A tyrosine stands out on a helical face of the target, a CopG-like ribbon-helix-helix domain-containing protein from Chloroflexota, where it lies among leucines, alanines and charged side chains. All structures and binding changes here are computed predictions, not observations.

Target: MANTSVTIELPKTTFQQLQFVARKQHRSVPDVLKDILLKELPGLASLPYDVQSELAAFPDLSDDVLWLLARSALSKAQQEYLSGLNREAQRRPLSAEEKARQQALIDAYDRVLARRAQAAALLKTRGYDLSNPAVLQ

Starting binder, a 64-residue minibinder: MSESPEERFERKYRDAPPDSPEKLLYNVVRGAGSFPHPGFTDEQKEAAFRFPEAIVEFLRRERR

Folding the sequences together gives this model.
């Protein structure tokens, strides 16, 4: 339901190693530590916080809105753009700007999947039968 | 010899129990038509198959 906090003591050398990694990656030590923990512990993967906050608002939505979200998709134009960038990446290195655009489209694709899943889960809790994937097309 | 990310996804989600969040996610993925996106590179496909685990964890956490 909510985040929880824990305080731990680390050996000095371990903390120095975390600082070195965080510095190289331009991240905070807590963020690096959380990433390492999520990578090493099965089933502890988590969605980005902004995605979790968005999904947490879905329980207040009407059935009609939840159905729209459950059937949502990345726009056709966005899908074509992503496919085009990935095709070009097979032929040549992408520029930094192109890589940033590519990553943004991948993130958007992933966010749409998360929205669909949360909306579908809520509809199921509200009594709808989602055993047939065709209802989610 | 080793299981591909797609084979792992199918093994974990396709045959999951009907009331599980894994099965719900599988139906959502198949309802969308394609997952991972057909234009993804192999590296992007591998990364994409880890995202369902995060979604399932979120759905389990929201069960009360």
């Amino acid at each position: 339901m909510a985040n929880t906090s824990v305080t731990i003591e680390l050996p000095k050398t371990t903390f120095q190693q975390l600082q070195f990694v965080a510095r190289k990656q331009h991240r905070s030590v807590p963020d690096v530590l959380k990433d390492i923990l999520l990578k090493e512990l099965p089933g502890l993967a988590s969605l980005p916080y902004d995605v979790q906050s968005e999904l947490a608002a879905f329980p207040d939505l009407s059935d009609d809105v939840l159905w729209l979200l459950a059937r949502s998709a990345l726009s056709k134009a966005q899908q074509e753009y992503l496919s085009g960038l990935n095709r070009e990446a097979q032929r040549r290195p992408l520029s930094a700007e192109e890589k940033a655009r590519q990553q943004a489209l991948i993130d958007a694709y992933d966010r749409v999947l998360a929205r669909r899943a949360q909306a579908a889960a809520l509809l199921k809790t509200r009594g709808y039968d989602l055993s047939n994937p065709a209802v989610l097309q | 010899m080793s299981e591909s990310p797609e084979e792992r996804f199918e093994r974990k989600y396709r045959d999951a129990p009907p009331d599980s969040p894994e099965k719900l996610l599988y139906n959502v993925v198949r309802g969308a038509g394609s997952f991972p996106h057909p234009g993804f590179t192999d590296e992007q496909k591998e990364a994409a198959f880890r995202f369902p685990e995060a979604i399932v964890e979120f759905l389990r956490r929201e069960r009360r």

That tyrosine is target Y109. The binder meets this face mainly with helices 2 and 3 and the loop between them. Mutations are always in the binder, and the residues they touch are the target's. Each variant is compared with its parent, the best design so far.

Problem: Loop residue D19 forms a salt bridge with K124, and L24 in helix 2 rests on A120, A121 and L130. Is D19→N with L24→F predicted to bind better, worse or the same?

Solution: Far worse, so the parent stays. The variant has no reliable pose, leaving no contacts to explain the drop or implicate either mutation.

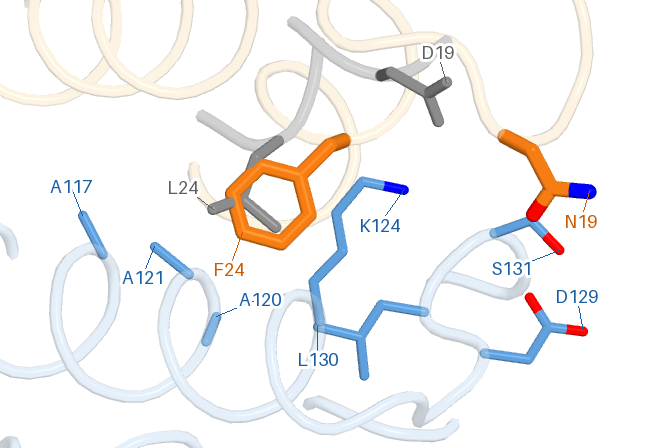
D19→N and L24→F near target A120, A121, K124 and L130, with old side chains gray, new ones orange and target residues blue. In every panel, a dashed line is a polar contact in that particular model; a bond that most other predictions lack is treated as absent in the text.

Problem: V28 in helix 2 lies against R116, A117 and L136. Would V28→E help or hurt predicted binding?

Solution: It hurts badly and is dropped. No dependable pose emerges. Despite the nearby arginine, burying a carboxylate among mostly nonpolar groups is probably costly.

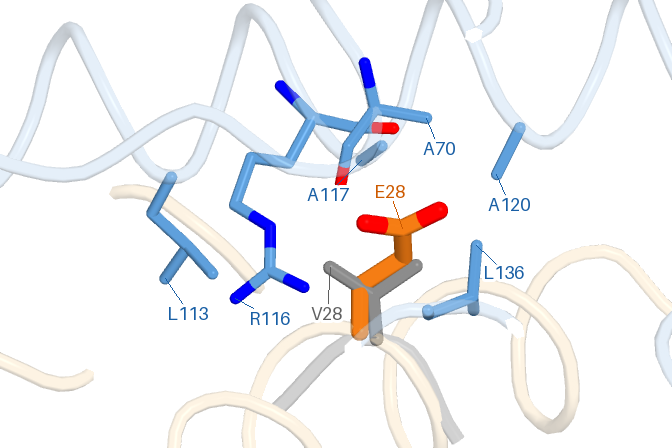
V28→E laid onto the parent's pose, near target R116, A117 and L136.

Problem: P52 in helix 3 makes no steady contact. True or false: P52→L and the parent are predicted to bind about equally?

Solution: False; the variant scores far better and becomes the parent. L52 only grazes L113, while binder V28 gains a backbone hydrogen bond to R116 and the loop loses contacts with Y109 and L113. Replacing proline, which lacks a backbone NH, may steady the helix.

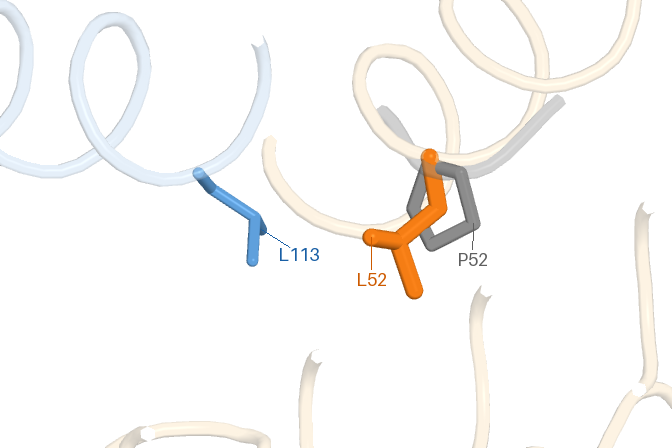
P52→L beside target L113.

Problem: In helix 2, L24 covers A120, A121 and L130, while N27 touches P133 and hydrogen-bonds to the backbone of L130 and S131. Is predicted binding enhanced by L24→F with N27→L?

Solution: No, it is essentially unaltered, and the parent stays. F24 also reaches K124, and L27 retains only P133. Binder F35 gains Y109 and L113, while D19 loses its salt bridge. Extra packing may offset the lost polar contacts.

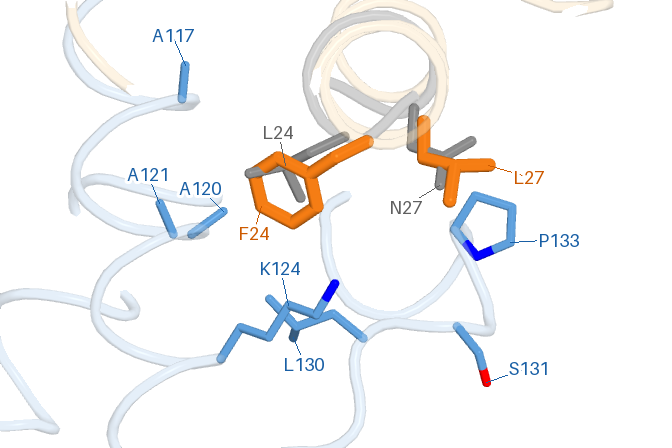
L24→F and N27→L near target A120, A121, K124, L130 and P133.

Problem: In helix 3, F51 sits against L47, D110 and A114, and E53 has no steady partner. Good or bad for predicted binding: F51→V with E53→L?

Solution: Neither, and the pair is set aside. V51 keeps only D110, L53 brushes A45, and D19's salt bridge goes. The contacts do not explain why these losses are tolerated.

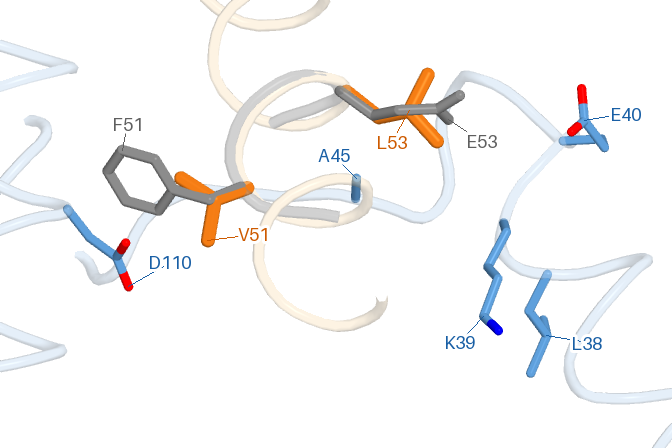
F51→V and E53→L near target A45 and D110, with the parent laid onto the new pose.

Problem: Loop residue F40 leans on N86 and I106, while R60 in helix 3 has no lasting contact. Does F40→Q with R60→W weaken predicted binding?

Solution: No, it looks unaffected, and the parent stays. Q40 skims the same partners and W60 finds none, suggesting that the ring at 40 is not essential.

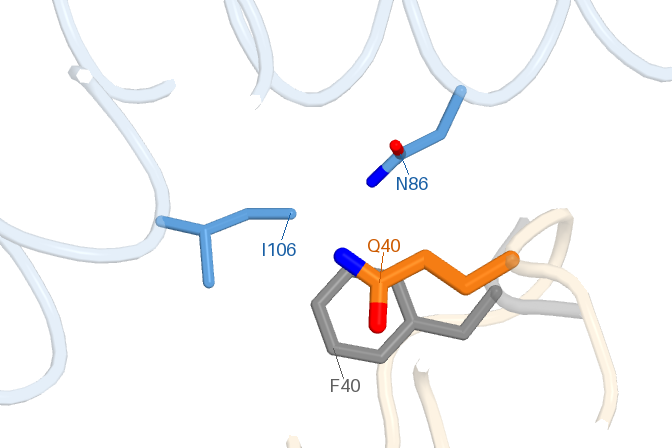
F40→Q near target N86 and I106.

Problem: G31 in helix 2 lightly touches R116, P133, L136 and Q137. Is G31→E predicted to be better, worse or the same?

Solution: Worse, so glycine stays. E31 meets P133 and hydrogen-bonds to Q137, but binder N27 and V28 lose hydrogen bonds to L130 and R116. The long side chain may nudge helix 2 out of place.

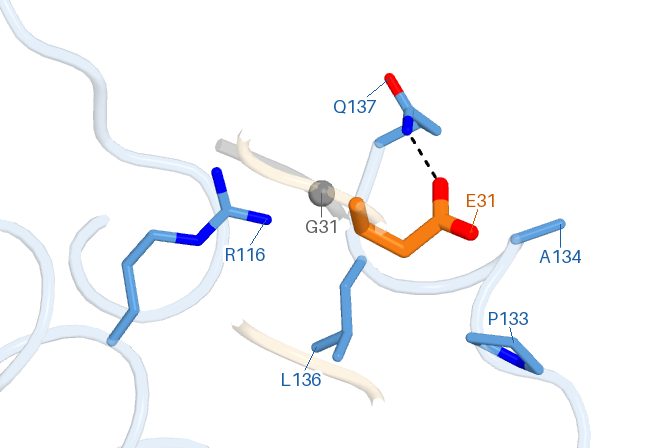
G31→E among target R116, P133, L136 and Q137.

Problem: I55 in helix 3 nestles against L113 and A114. Would I55→F help or hurt the modelled interaction?

Solution: It hurts greatly and is discarded. F55 reaches L47, L55, A114, A117 and Q118 but leaves L113, while binder L24 loses L130 and L59 loses A117. The ring probably wedges the surfaces apart.

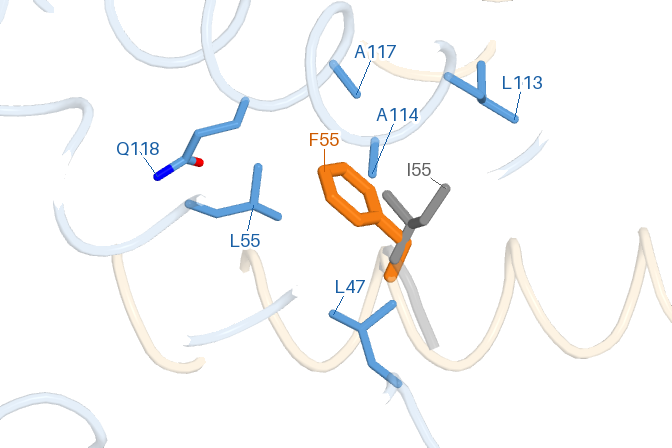
I55→F among target L47, L55, L113, A114, A117 and Q118.

Problem: L59 in helix 3 covers A117. True or false: L59→A and the parent have about equal predicted affinity?

Solution: False; the variant fares far worse and is dropped. A59 makes no steady contact, and binder V29 loses L113, although H37 gains Q79. Alanine facing alanine likely leaves a gap that leucine fills.

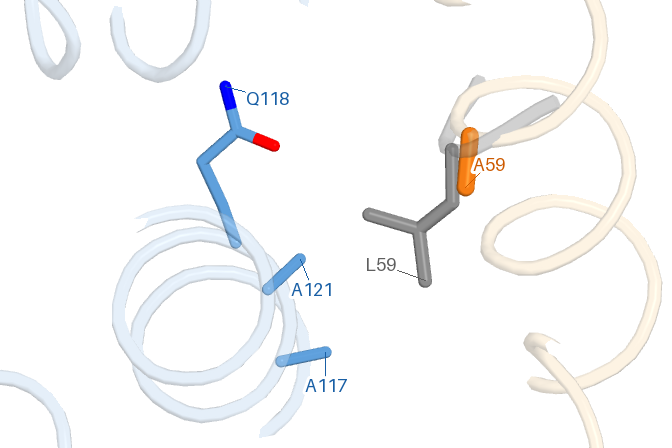
L59→A near target A117, Q118 and A121.

Problem: Loop residue D19 pairs with the charge of K124. Is computed binding enhanced by D19→A?

Solution: No, it hardly changes, and D19 stays. A19 only grazes K124, and binder V29 loses L113. The salt bridge seems dispensable, perhaps because water competes for both charges.

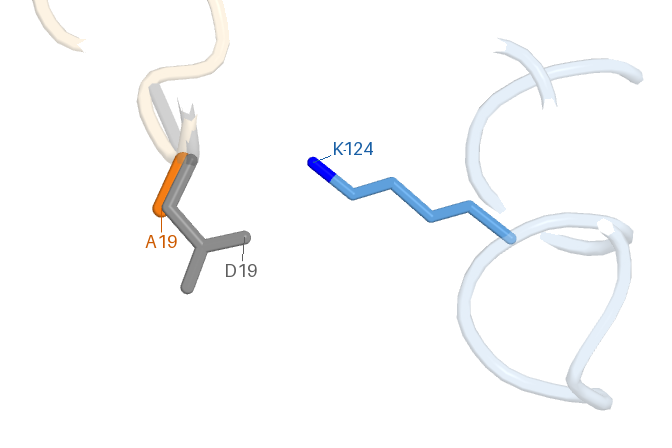
D19→A beside target K124.

Problem: E53 in helix 3 holds no steady contact. Good or bad for predicted binding: E53→V?

Solution: Neither, so it is not kept. V53 settles against P42 and A45, while binder H37 gains Q79 and T41 gains N86. These seemingly peripheral contacts add little.

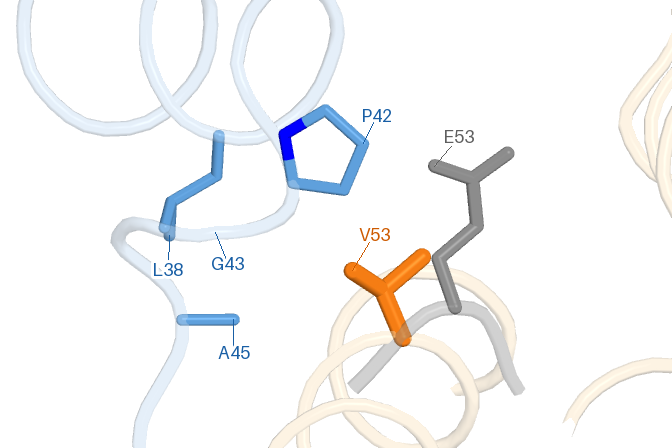
E53→V near target P42 and A45.

Problem: L25 in helix 2 just reaches A117. Does L25→I weaken modelled binding?

Solution: No, it looks unaffected, and the parent stays. I25 touches A117 just as lightly. Loop gains at Q79 and N86 may balance binder V29 losing L113 and L59 losing A117.

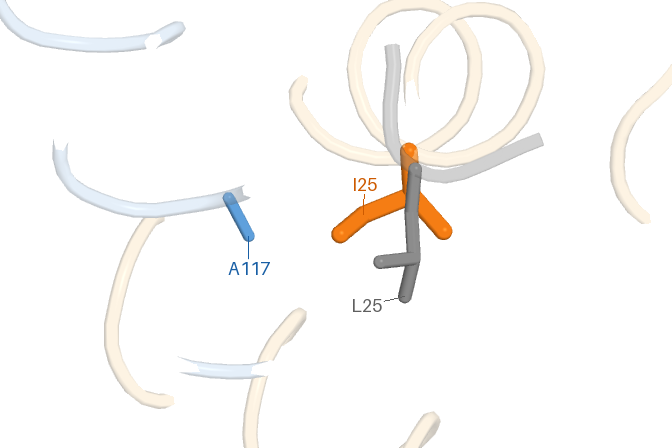
L25→I beside target A117.

Problem: Loop residue F40 lies against N86 and I106. Is F40→Y predicted to bind better, worse or the same?

Solution: Better, and it becomes the parent. Y40 keeps both partners, and binder P38 now meets Q90. The hydroxyl may suit these partly polar surroundings, though it shows no hydrogen bond here.

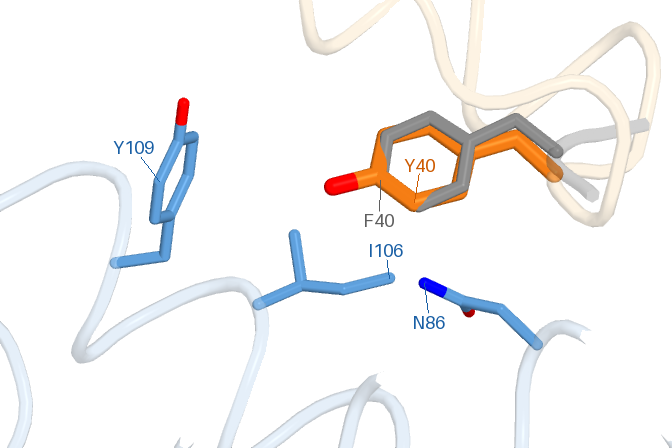
F40→Y near target N86, I106 and Y109.

Problem: Loop residue D19 bridges to K124, and F51 in helix 3 contacts L47, D110 and A114. Would D19→M with F51→L help or hurt predicted binding?

Solution: The pair hurts severely and is dropped. M19 brushes K124, L51 keeps only D110, and binder A32 and P38 lose R116 and Q90. Similar losses at 19 and 51 are tolerated in earlier variants, so the cause is unclear.

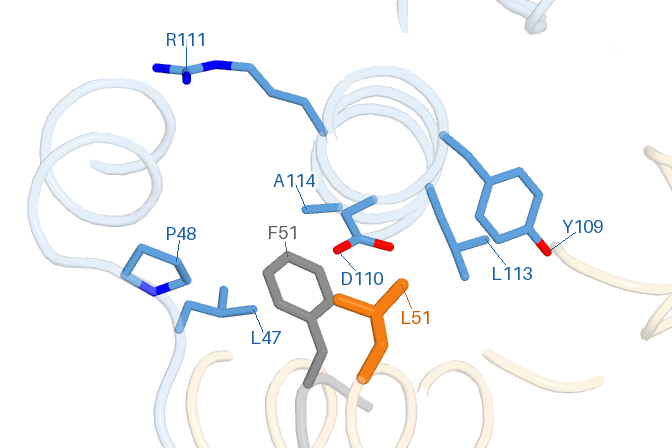
F51→L near target L47, D110 and A114.

Problem: G31 in helix 2 skims R116, L136 and Q137, and R61 in helix 3 skims A45 and S46. True or false: G31→S with R61→S leaves predicted binding about equal?

Solution: True, and the parent stays. S31 hydrogen-bonds to R116 and touches L136, while S61 has no steady partner. Binder V28 loses A117 and its hydrogen bond to R116, and A32 loses R116. Serine may fit better than glutamate, but seems merely to trade contacts.

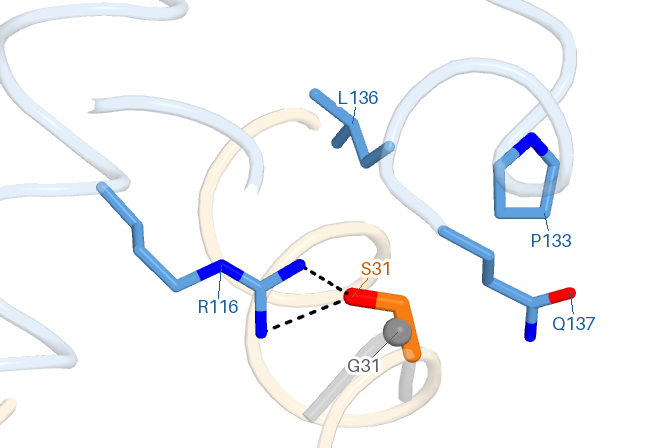
G31→S among target R116, P133, L136 and Q137.

Problem: Loop residue S34 grazes Y109, while Q44 in helix 3 rests on I106 and hydrogen-bonds to Q102 and Q103. Is predicted binding enhanced by S34→G with Q44→H?

Solution: Yes, enhanced, and both are kept. G34 still grazes Y109, and H44 stays on I106 while hydrogen-bonding to Q103 and D110. Binder H37 and Y40 gain Y109 and R30 gains P133, at the cost of the Q90 and N86 contacts and V28's hydrogen bond. Glycine may let the loop resettle and histidine may suit the acidic D110, but their effects cannot be separated.

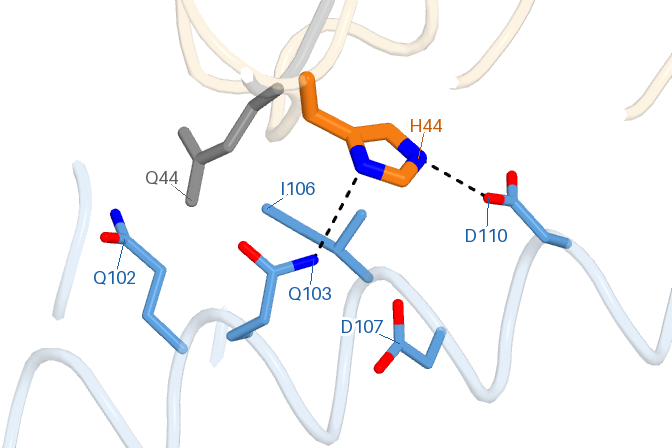
Q44→H near target Q102, Q103, I106 and D110.

The best design combines S34→G, F40→Y, Q44→H and P52→L. It has a confident modelled interface and is predicted to bind far better than the start.

Final binder: MSESPEERFERKYRDAPPDSPEKLLYNVVRGAGGFPHPGYTDEHKEAAFRFLEAIVEFLRRERR

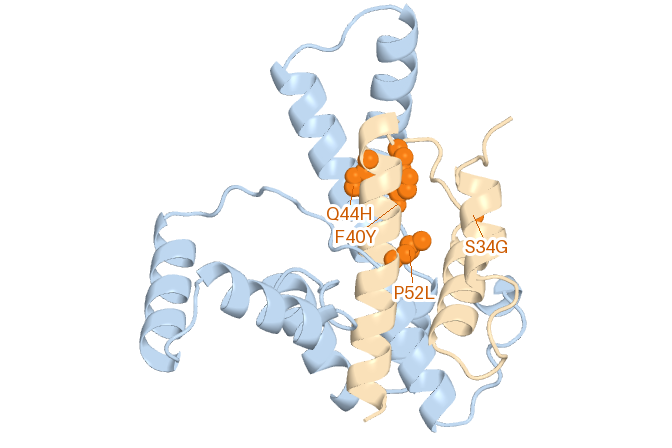
The final complex, target pale blue and binder pale orange, with side chains that differ from the start as orange spheres.

For this target, the predictions favor well-fitted nonpolar side chains along L113, A114 and A117: valine at binder position 28, isoleucine at 55 and leucine at 59. L24, V29, F51 and F58 extend that packing, with some latitude at 24 and 51. They favor leucine over proline at 52, and tyrosine at 40 near I106, Y109 and D110, where it hydrogen-bonds to D110 in the final model. Histidine at 44 is favored together with glycine at 34. Position 31 is best kept small, while the K124 salt bridge and extra packing at 53 appear optional. The predictions argue against glutamate at 28 or 31, a bulky ring at 55, alanine at 59, and pairing D19→N with L24→F or D19→M with F51→L.